User: The target is 2,4-dihydroxyhept-2-ene-1,7-dioic acid aldolase from Rhodobacterales.

Target sequence: MNARATLETEKGSRYMAALCHHFGRKLETGLDGGSGWINFPFGRCELLATDSTLNLRVAAQTAPELGKLKGVVTSHLERFAFRENPQLEWIGAPQGDGPTDLDQ

Starting nanobody: QLQLVESGGGLVQPGGSLRLSCEASGFTPDDGISAWYRQAPGKQRELVAFIYYSGFIDYADSVKGRFTISRDNAKNTVYLQMNSLRPEDTAIYYCAKEEPTEDLSLKRYWGKGTPVTVSS

Here is the predicted structure of the unmutated complex.
């Protein structure tokens, strides 16, 4: 099960590095040029920074685990990027167009 | 019982300084985030500064260079040193703790707030 989100920002590499560095204290992470990744116990997050975007993909085996991944990545990215007041919207979740029953 | 108690607020003249303290009780020494928020009359509560347990720190642009967040882990206390205070810094200041859940998401807990008034 997969989901993706894009943040429009010129600071994508900075936020990617902050995420990978923070989680790399306890988890396996990597950075290679404009790409990064984080291995969580419940799934994997992949990041791609361009000059104008930060692109995120999360993968997990179950919908509850995918929800945890989205929550973790969102809450930390919102902190690191708080001066830009980011609004992440995840696409590719099991729920379609209508309102979803997401963790709060 | 989890509790955050702010102190050090008050009335101060423009250009003055205050040091806010936030004493945490019931929280374990942690790997989460301590933060200061403020809410001016008629405005939404806004993040002022935060510190991750690991030492990562950042500030709102409006206070950068004037405010300093710090932490004393032995006292489970977080400080906000506020220098060069301006009338627009007038607000109720709230301490917050953001604790990781089992899925590593953050859950936020609030203090009661301490009022700061910057006025001649």
């Amino acid at each position: 099960m997969n989901a993706r989100a894009t943040l429009e920002t010129e600071k994508g590499s900075r936020y990617m590095a902050a995420l990978c560095h923070h989680f790399g204290r306890k988890l396996e992470t990597g950075l290679d040029g404009g790409s990064g990744w984080i291995n969580f116990p419940f799934g994997r997050c992949e990041l791609l920074a361009t000059d104008s975007t930060l692109n995120l993909r999360v993968a997990a085996q179950t919908a509850p685990e995918l929800g945890k991944l989205k929550g973790v990545v969102t809450s930390h990215l919102e902190r690191f990027a708080f001066r830009e007041n980011p609004q992440l919207e995840w696409i590719g979740a099991p729920q379609g167009d209508g309102p979803t029953d997401l963790d709060q | 019982q989890l509790q955050l108690v702010e102190s050090g607020g008050g009335l101060v003249q423009p250009g003055g300084s205050l040091r806010l303290s936030c004493e945490a009780s019931g929280f374990t020494p942690d790997d989460g985030i301590s933060a200061w928020y403020r809410q001016a009359p008629g405005k939404q509560r806004e993040l002022v500064a935060f510190i991750y347990y690991s030492g990562f720190i950042d500030y709102a642009d409006s206070v950068k260079g004037r405010f300093t967040i710090s932490r004393d882990n032995a006292k489970n206390t977080v400080y906000l040193q506020m220098n060069s205070l301006r009338p627009e810094d007038t607000a109720i200041y709230y301490c917050a703790k953001e604790e990781p859940t089992e899925d590593l998401s953050l859950k936020r807990y609030w203090g009661k707030g301490t009022p700061v008034t910057v006025s001649s």

All structures and binding effects here are predicted, not measured.

With residues numbered sequentially along each chain, how does the nanobody mutant Y59D+E98W+L106T fare?

Reply: It is inferior to the starting design by the score. It puts an acid at CDR2 position 59, while in CDR3 an acid becomes a bulky aromatic and a leucine becomes a small polar residue. Neither design docks reliably, so contacts cannot explain the result. The start remains the incumbent, the best design so far, on which each mutant is built.

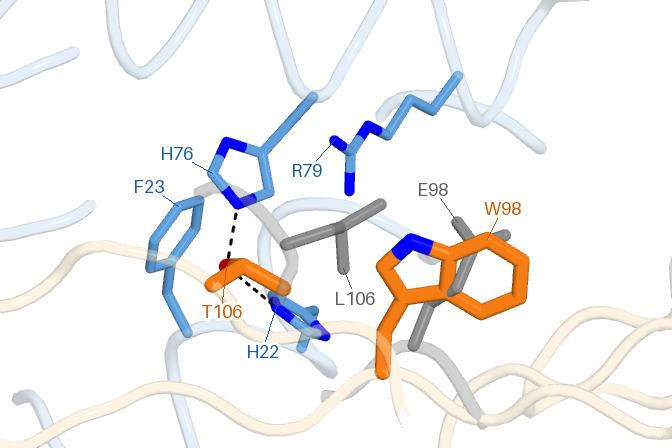
L106T and E98W near target H22, F23, H76 and R79, with the old binder laid onto the new pose; old side chains are gray, new ones orange and target residues blue. The close-ups each come from a single predicted structure, whose polar contacts are dashed; some don't hold up in repeat predictions, and the text doesn't count them.

User: What about D31T?

Reply: By the score, it is inferior. Threonine removes a negative charge from CDR1, but the nanobody still has no dependable placement on the target.

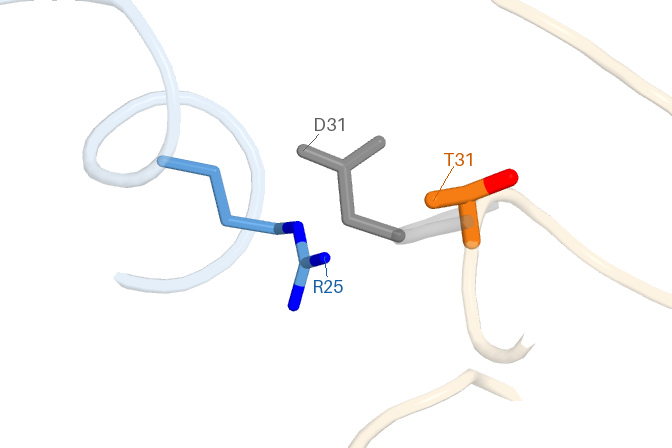
D31T near target R25, with the old binder overlaid on the new pose.

User: And E98K+S105D?

Reply: This pair is also inferior by the score. It reverses one CDR3 charge and adds an acid farther along the loop. No trustworthy interface emerges to show which swap matters.

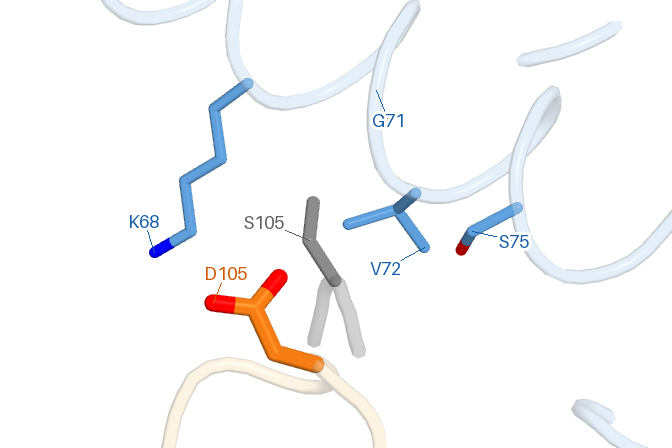
S105D beside target K68, G71, V72 and S75.

User: What does S105G do?

Reply: The score rates it inferior to the incumbent. Glycine removes the serine side chain and generally allows more backbone shapes, but the docking stays uncertain.

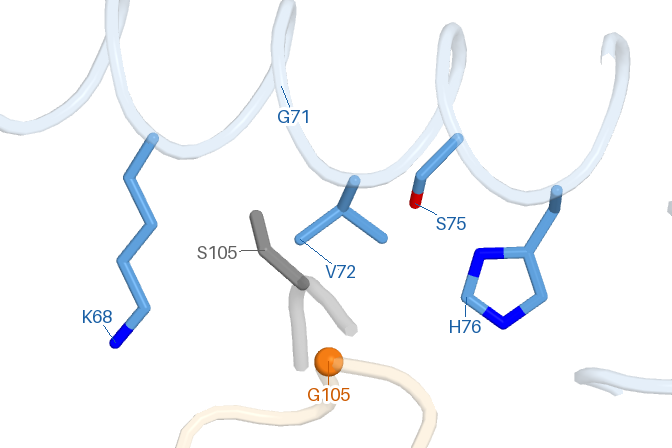
S105G with target K68, V72, S75 and H76.

User: How does D103E compare?

Reply: It comes out inferior by the score. This CDR3 swap keeps the negative charge and extends its reach by one carbon, with no identifiable target partner for either acid.

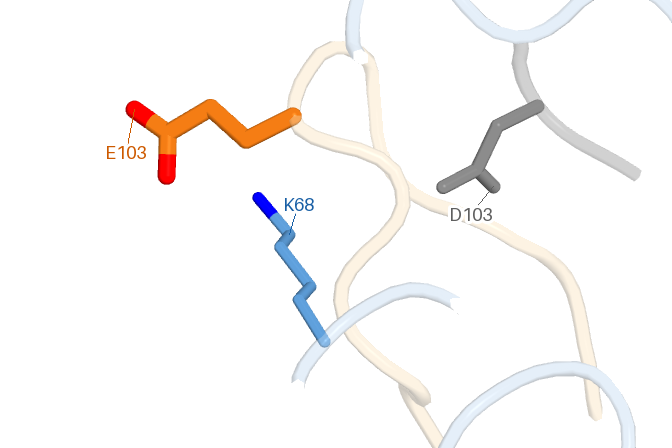
D103E near target K68, with the old binder superimposed on the new pose.

User: What happens with Y59M+D103M+L104F?

Reply: The mutant is inferior by the score. Flexible, nonpolar methionines replace a CDR2 tyrosine and a CDR3 acid, and position 104 gains an aromatic ring. The binding mode remains unresolved, leaving the cause unclear.

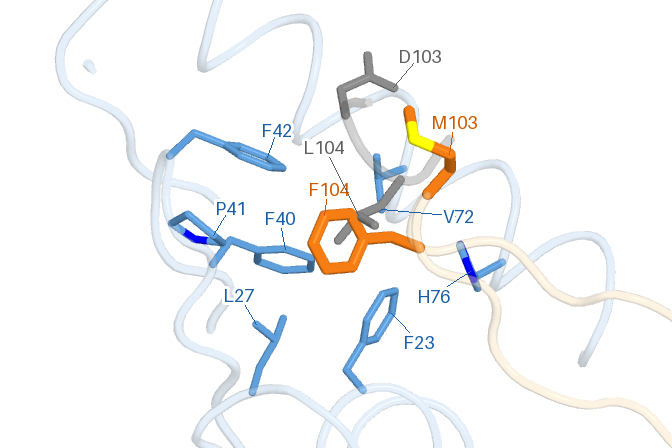
L104F and D103M with target F23, L27, F40, F42 and V72.

User: And D103M by itself?

Reply: That too is inferior by the score. Trading this charge for a hydrophobic side chain yields no settled orientation, and the start is still the incumbent.

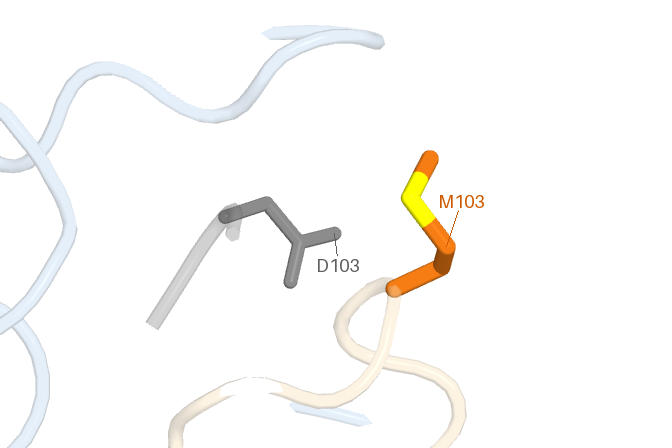
D103M with the old binder laid onto the new pose and no target residue near enough to draw.

User: How about P100I+L104Y+S105G?

Reply: It is superior by the score, and all three CDR3 swaps carry forward into a new incumbent. The nanobody now has a well-defined predicted position. Its I100 rests against target H22, F23 and K26 and makes a backbone hydrogen bond to that lysine. Its Y104 nestles among target L27, F40, P41, F42 and V72, with a backbone hydrogen bond to target H76, which binder G105 only grazes.

A branched hydrocarbon and an aromatic ring plausibly suit these largely nonpolar surfaces, and glycine may let the loop bend to fit them. No single swap can take the credit, though S105G was inferior alone, so any benefit from it depends on its company.

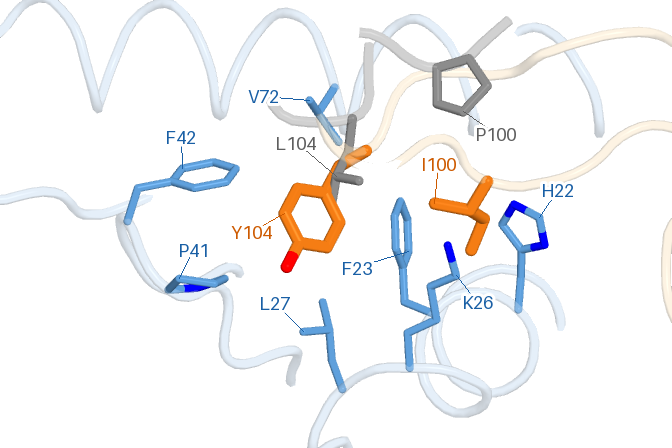
L104Y and P100I among target H22, F23, K26, L27, P41, F42 and V72.

User: What does Y52F+E98D+E99S do on that background?

Reply: By the score, it is inferior to the new incumbent. Before the swaps, Y52 in CDR2 lies against target H21, H22 and F80, hydrogen bonding to H21 and the H22 backbone. Binder E98 forms a salt bridge with target R79, while binder E99 has no lasting partner. Phenylalanine lacks the hydroxyl and aspartate shortens the acid, so either could disturb those polar links, but the mutant's placement is too uncertain to tell.

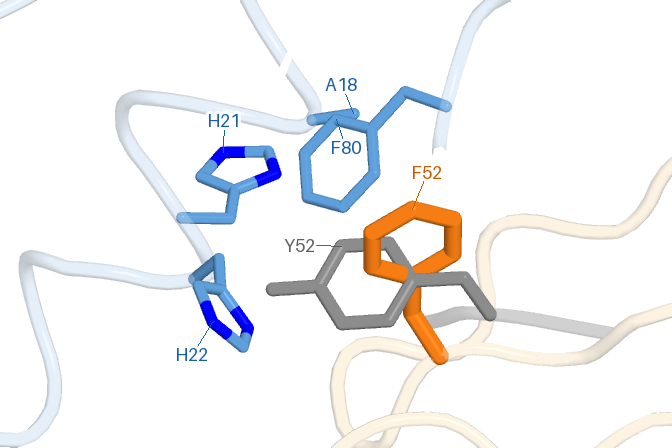
Y52F beside target A18, H21, H22 and F80.

User: What about G32N+D103G+R108E?

Reply: It is far inferior by the score. In the incumbent, G32 in CDR1 just brushes target R25, D103 skims target K68 and V72, and R108 in CDR3 sits near the similarly charged target R79. Reversing that binder charge looks helpful, yet the mutant loses its defined docking. These light contacts explain little; removing one glycine and adding another might alter the loops' shapes.

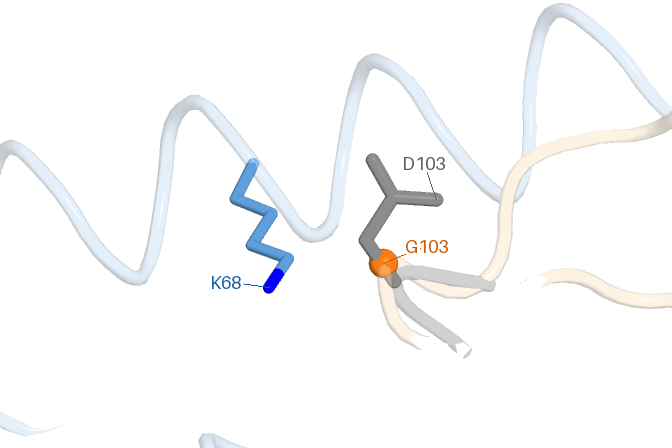
D103G near target K68.

User: And Y53H+I100Q+D103W?

Reply: The score puts it far inferior, and it has no reliable fit. Histidine shrinks the CDR2 ring that leaned on target H21. Glutamine brings a polar amide where isoleucine met target H22, F23 and K26, and tryptophan adds bulk where the acid scarcely reached target K68 and V72. Lost nonpolar contact and crowding are both possible causes.

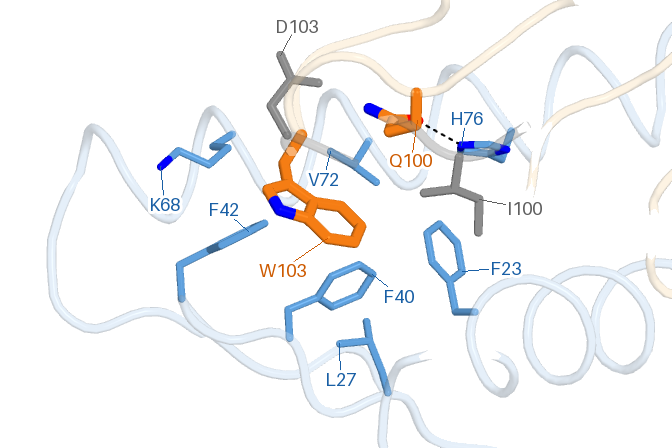
D103W and I100Q with target F23, L27, F40, F42, K68 and V72.

User: How does E98D+Y104V fare?

Reply: This mutant is far inferior by the score and cannot be placed with confidence. The shorter acid may struggle to reach target R79, and valine probably cannot cover the surface that tyrosine occupied on target L27, F40, P41, F42 and V72. Their separate costs are unknown.

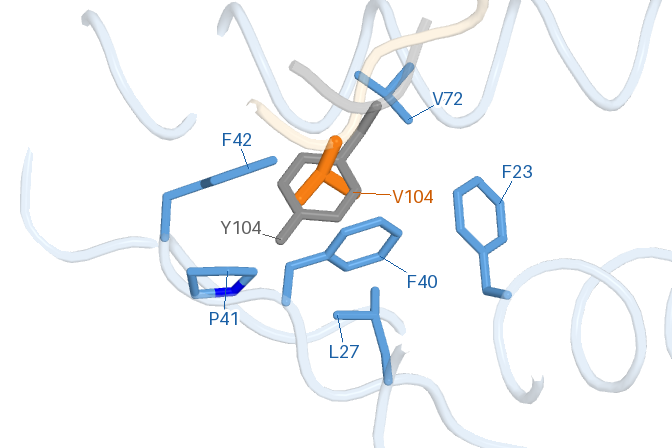
Y104V with target F23, L27, F40, P41, F42 and V72.

User: What of Y53L+E98D+L106H?

Reply: By the score, it is far inferior. The incumbent's Y53 contacts target H21, its E98 pairs with target R79, and its L106 lies along target H76 and R79. The mutant removes the tyrosine ring, shortens the acid and makes position 106 more polar, and its docking becomes uncertain. Disturbing neighboring partners of target R79 together may be costly.

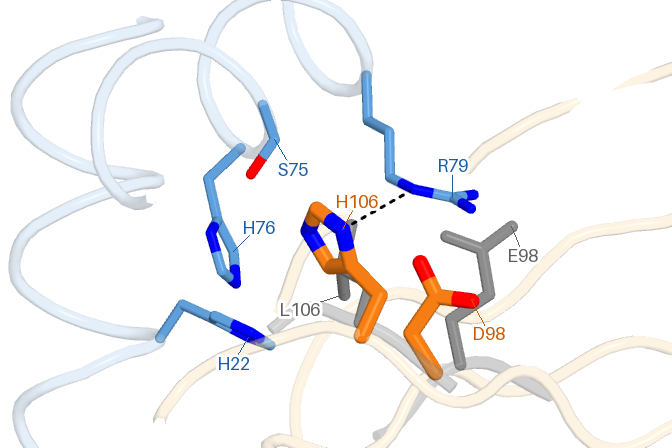
L106H and E98D near target H22, S75, H76 and R79.

User: What does F50R do?

Reply: This single swap is far inferior by the score. F50 in CDR2 presses against target F80 and F82, forming an aromatic cluster. With arginine there, no convincing complex is predicted, probably because a flexible, charged side chain is a poor match for those nonpolar rings.

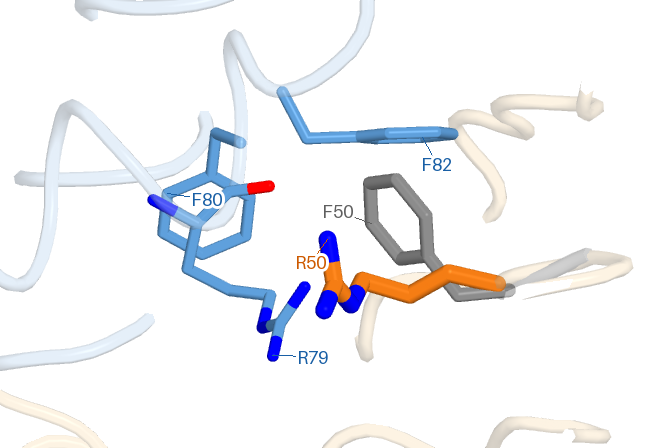
F50R near target R79, F80 and F82, with the mutant laid onto the earlier design's pose.

User: And D58Y?

Reply: It too is far inferior by the score. D58 in CDR2 forms salt bridges with target K11 and R83 and sits against target F82 and R83. Tyrosine is larger and neutral, and the mutant has no stable predicted placement. This basic spot seems to favor a compact acid, although the swap does not separate charge from size.

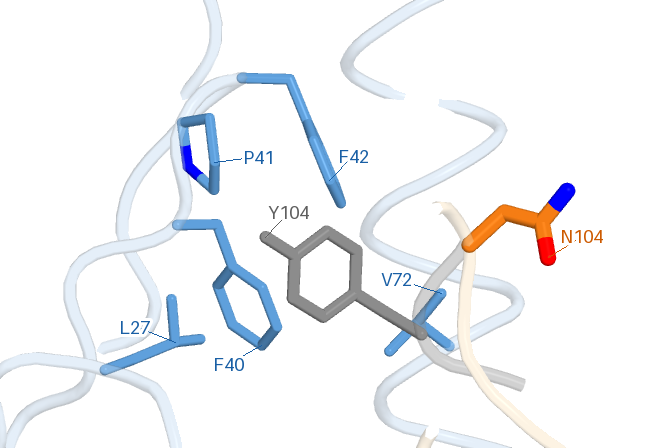
D58Y near target K11, F82 and R83, with the mutant overlaid on the earlier design's pose.

User: How about E99D+Y104N+R108S?

Reply: The result is far inferior by the score, with no clear binding mode. Binder E99 had no steady contact to lose, and serine removes a positive charge near target R79. The likeliest culprit is small, polar asparagine replacing the ring on the hydrophobic patch around target F40 and F42, but that swap is not isolated.

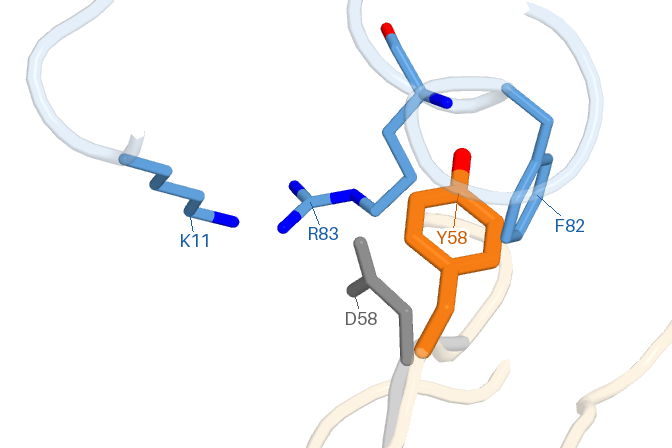
Y104N near target L27, F40, P41, F42 and V72, with the mutant superimposed on the earlier design's pose.

User: What happens with Y104F+R108E?

Reply: It is inferior by the score, though by less than the mutants carrying valine or asparagine at 104. Phenylalanine keeps a ring for the target's hydrophobic patch, which may soften the loss, yet the docking is again doubtful. The tyrosine's hydrogen bond to target H76 uses its backbone, so the contacts give no clear role to the missing hydroxyl. The charge reversal near target R79 could also be responsible.

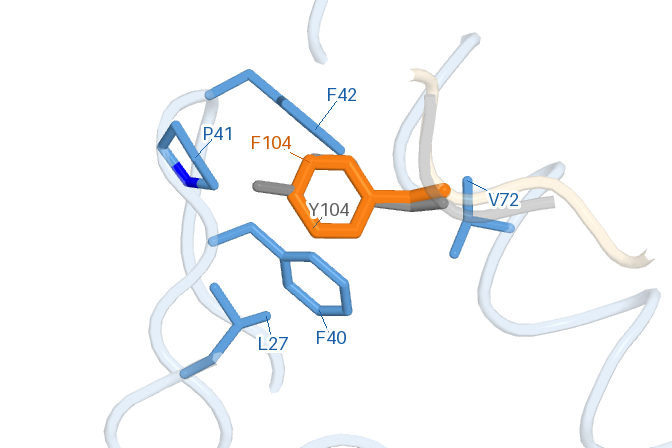
Y104F among target L27, F40, P41, F42 and V72.

User: How does S54E compare?

Reply: By the score, it is superior, and it joins the incumbent. S54 in CDR2 had no consistent target contact, whereas the longer glutamate touches target H21 and hydrogen bonds to it.

Its neighbors adjust too. Binder Y52 gains a hydrogen bond to target R14 while giving up its packing and hydrogen bond with target H22. Binder Y53 gains contact with target A18 and a hydrogen bond to target H22, and binder F56 leaves target Y15. The gain may reflect both the added reach and this rearrangement.

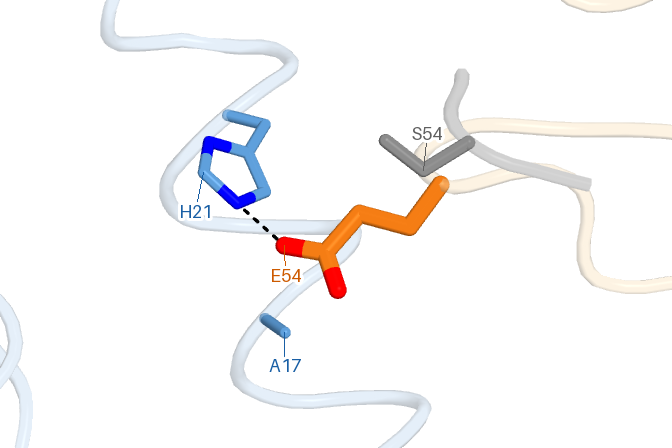
S54E beside target A17 and H21.

User: And Y52S+T101G?

Reply: It is far superior by the score, so both swaps are kept. Binder Y52 lay against target R14, A18 and F80 and hydrogen bonded to that arginine; serine retains only the contact with target F80. CDR3 position 101 has no steady target contact before or after.

Elsewhere, binder I33 now meets target H22, binder L47 meets target R79, and binder F56 meets target A18. Binder Y53 loses its contacts with target A18, H21 and H22. A smaller residue at 52 may let the surrounding surface settle closer, and glycine may relax CDR3, but their contributions cannot be separated.

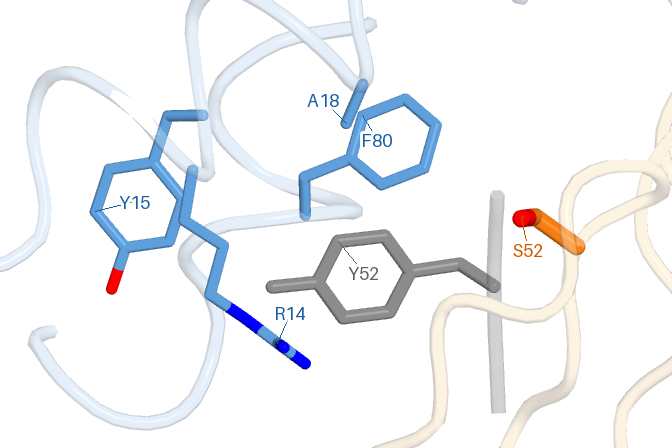
Y52S with target R14, Y15, A18 and F80.

User: Which design is best overall?

Reply: It is the mutant carrying Y52S+S54E+P100I+T101G+L104Y+S105G, which is far superior to the start by the score and has a confidently predicted interface.

Final sequence: QLQLVESGGGLVQPGGSLRLSCEASGFTPDDGISAWYRQAPGKQRELVAFISYEGFIDYADSVKGRFTISRDNAKNTVYLQMNSLRPEDTAIYYCAKEEIGEDYGLKRYWGKGTPVTVSS

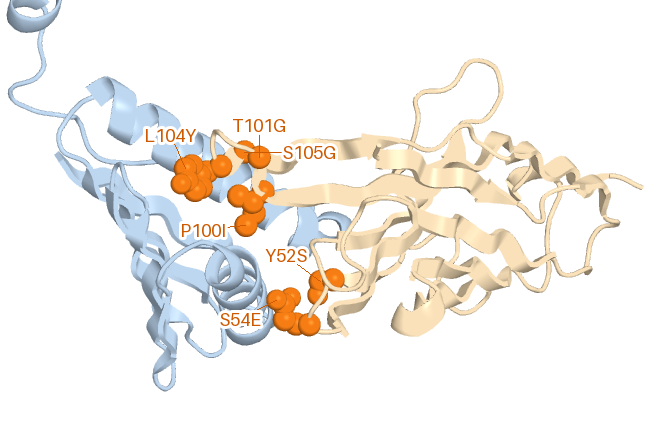
The whole final complex, with the target pale blue, the binder pale orange and side chains that differ from the start as orange spheres.

User: What does this target want from a binder?

Reply: The predictions favor hydrophobic contact supported by well-placed acids. In CDR3, that means isoleucine at 100 against target H22, F23 and K26, and tyrosine at 104 on target L27, F40, P41, F42 and V72. The backbones of binder Y104 and L106 hydrogen bond to target H76. In CDR2, aromatic F50 covers target F80 and F82, and binder F56 lies on target R14, A17 and A18.

The favored acids are binder D58 and framework D61 for target R83, binder E98 for target R79, and binder E54 against target H21. Framework Y37 and L47 also engage target R79. Small residues at binder 52 and 101 are favored as a pair.

The predictions argue most directly against arginine at 50 and tyrosine at 58. Shortening E98, making I100 or L106 polar, and replacing Y104 also look unfavorable, though only combined swaps support this. Binder R108 stays close to target R79, and every mutant replacing it, always alongside other swaps, is inferior by the score, so relieving that apparent repulsion should not be assumed to improve predicted binding.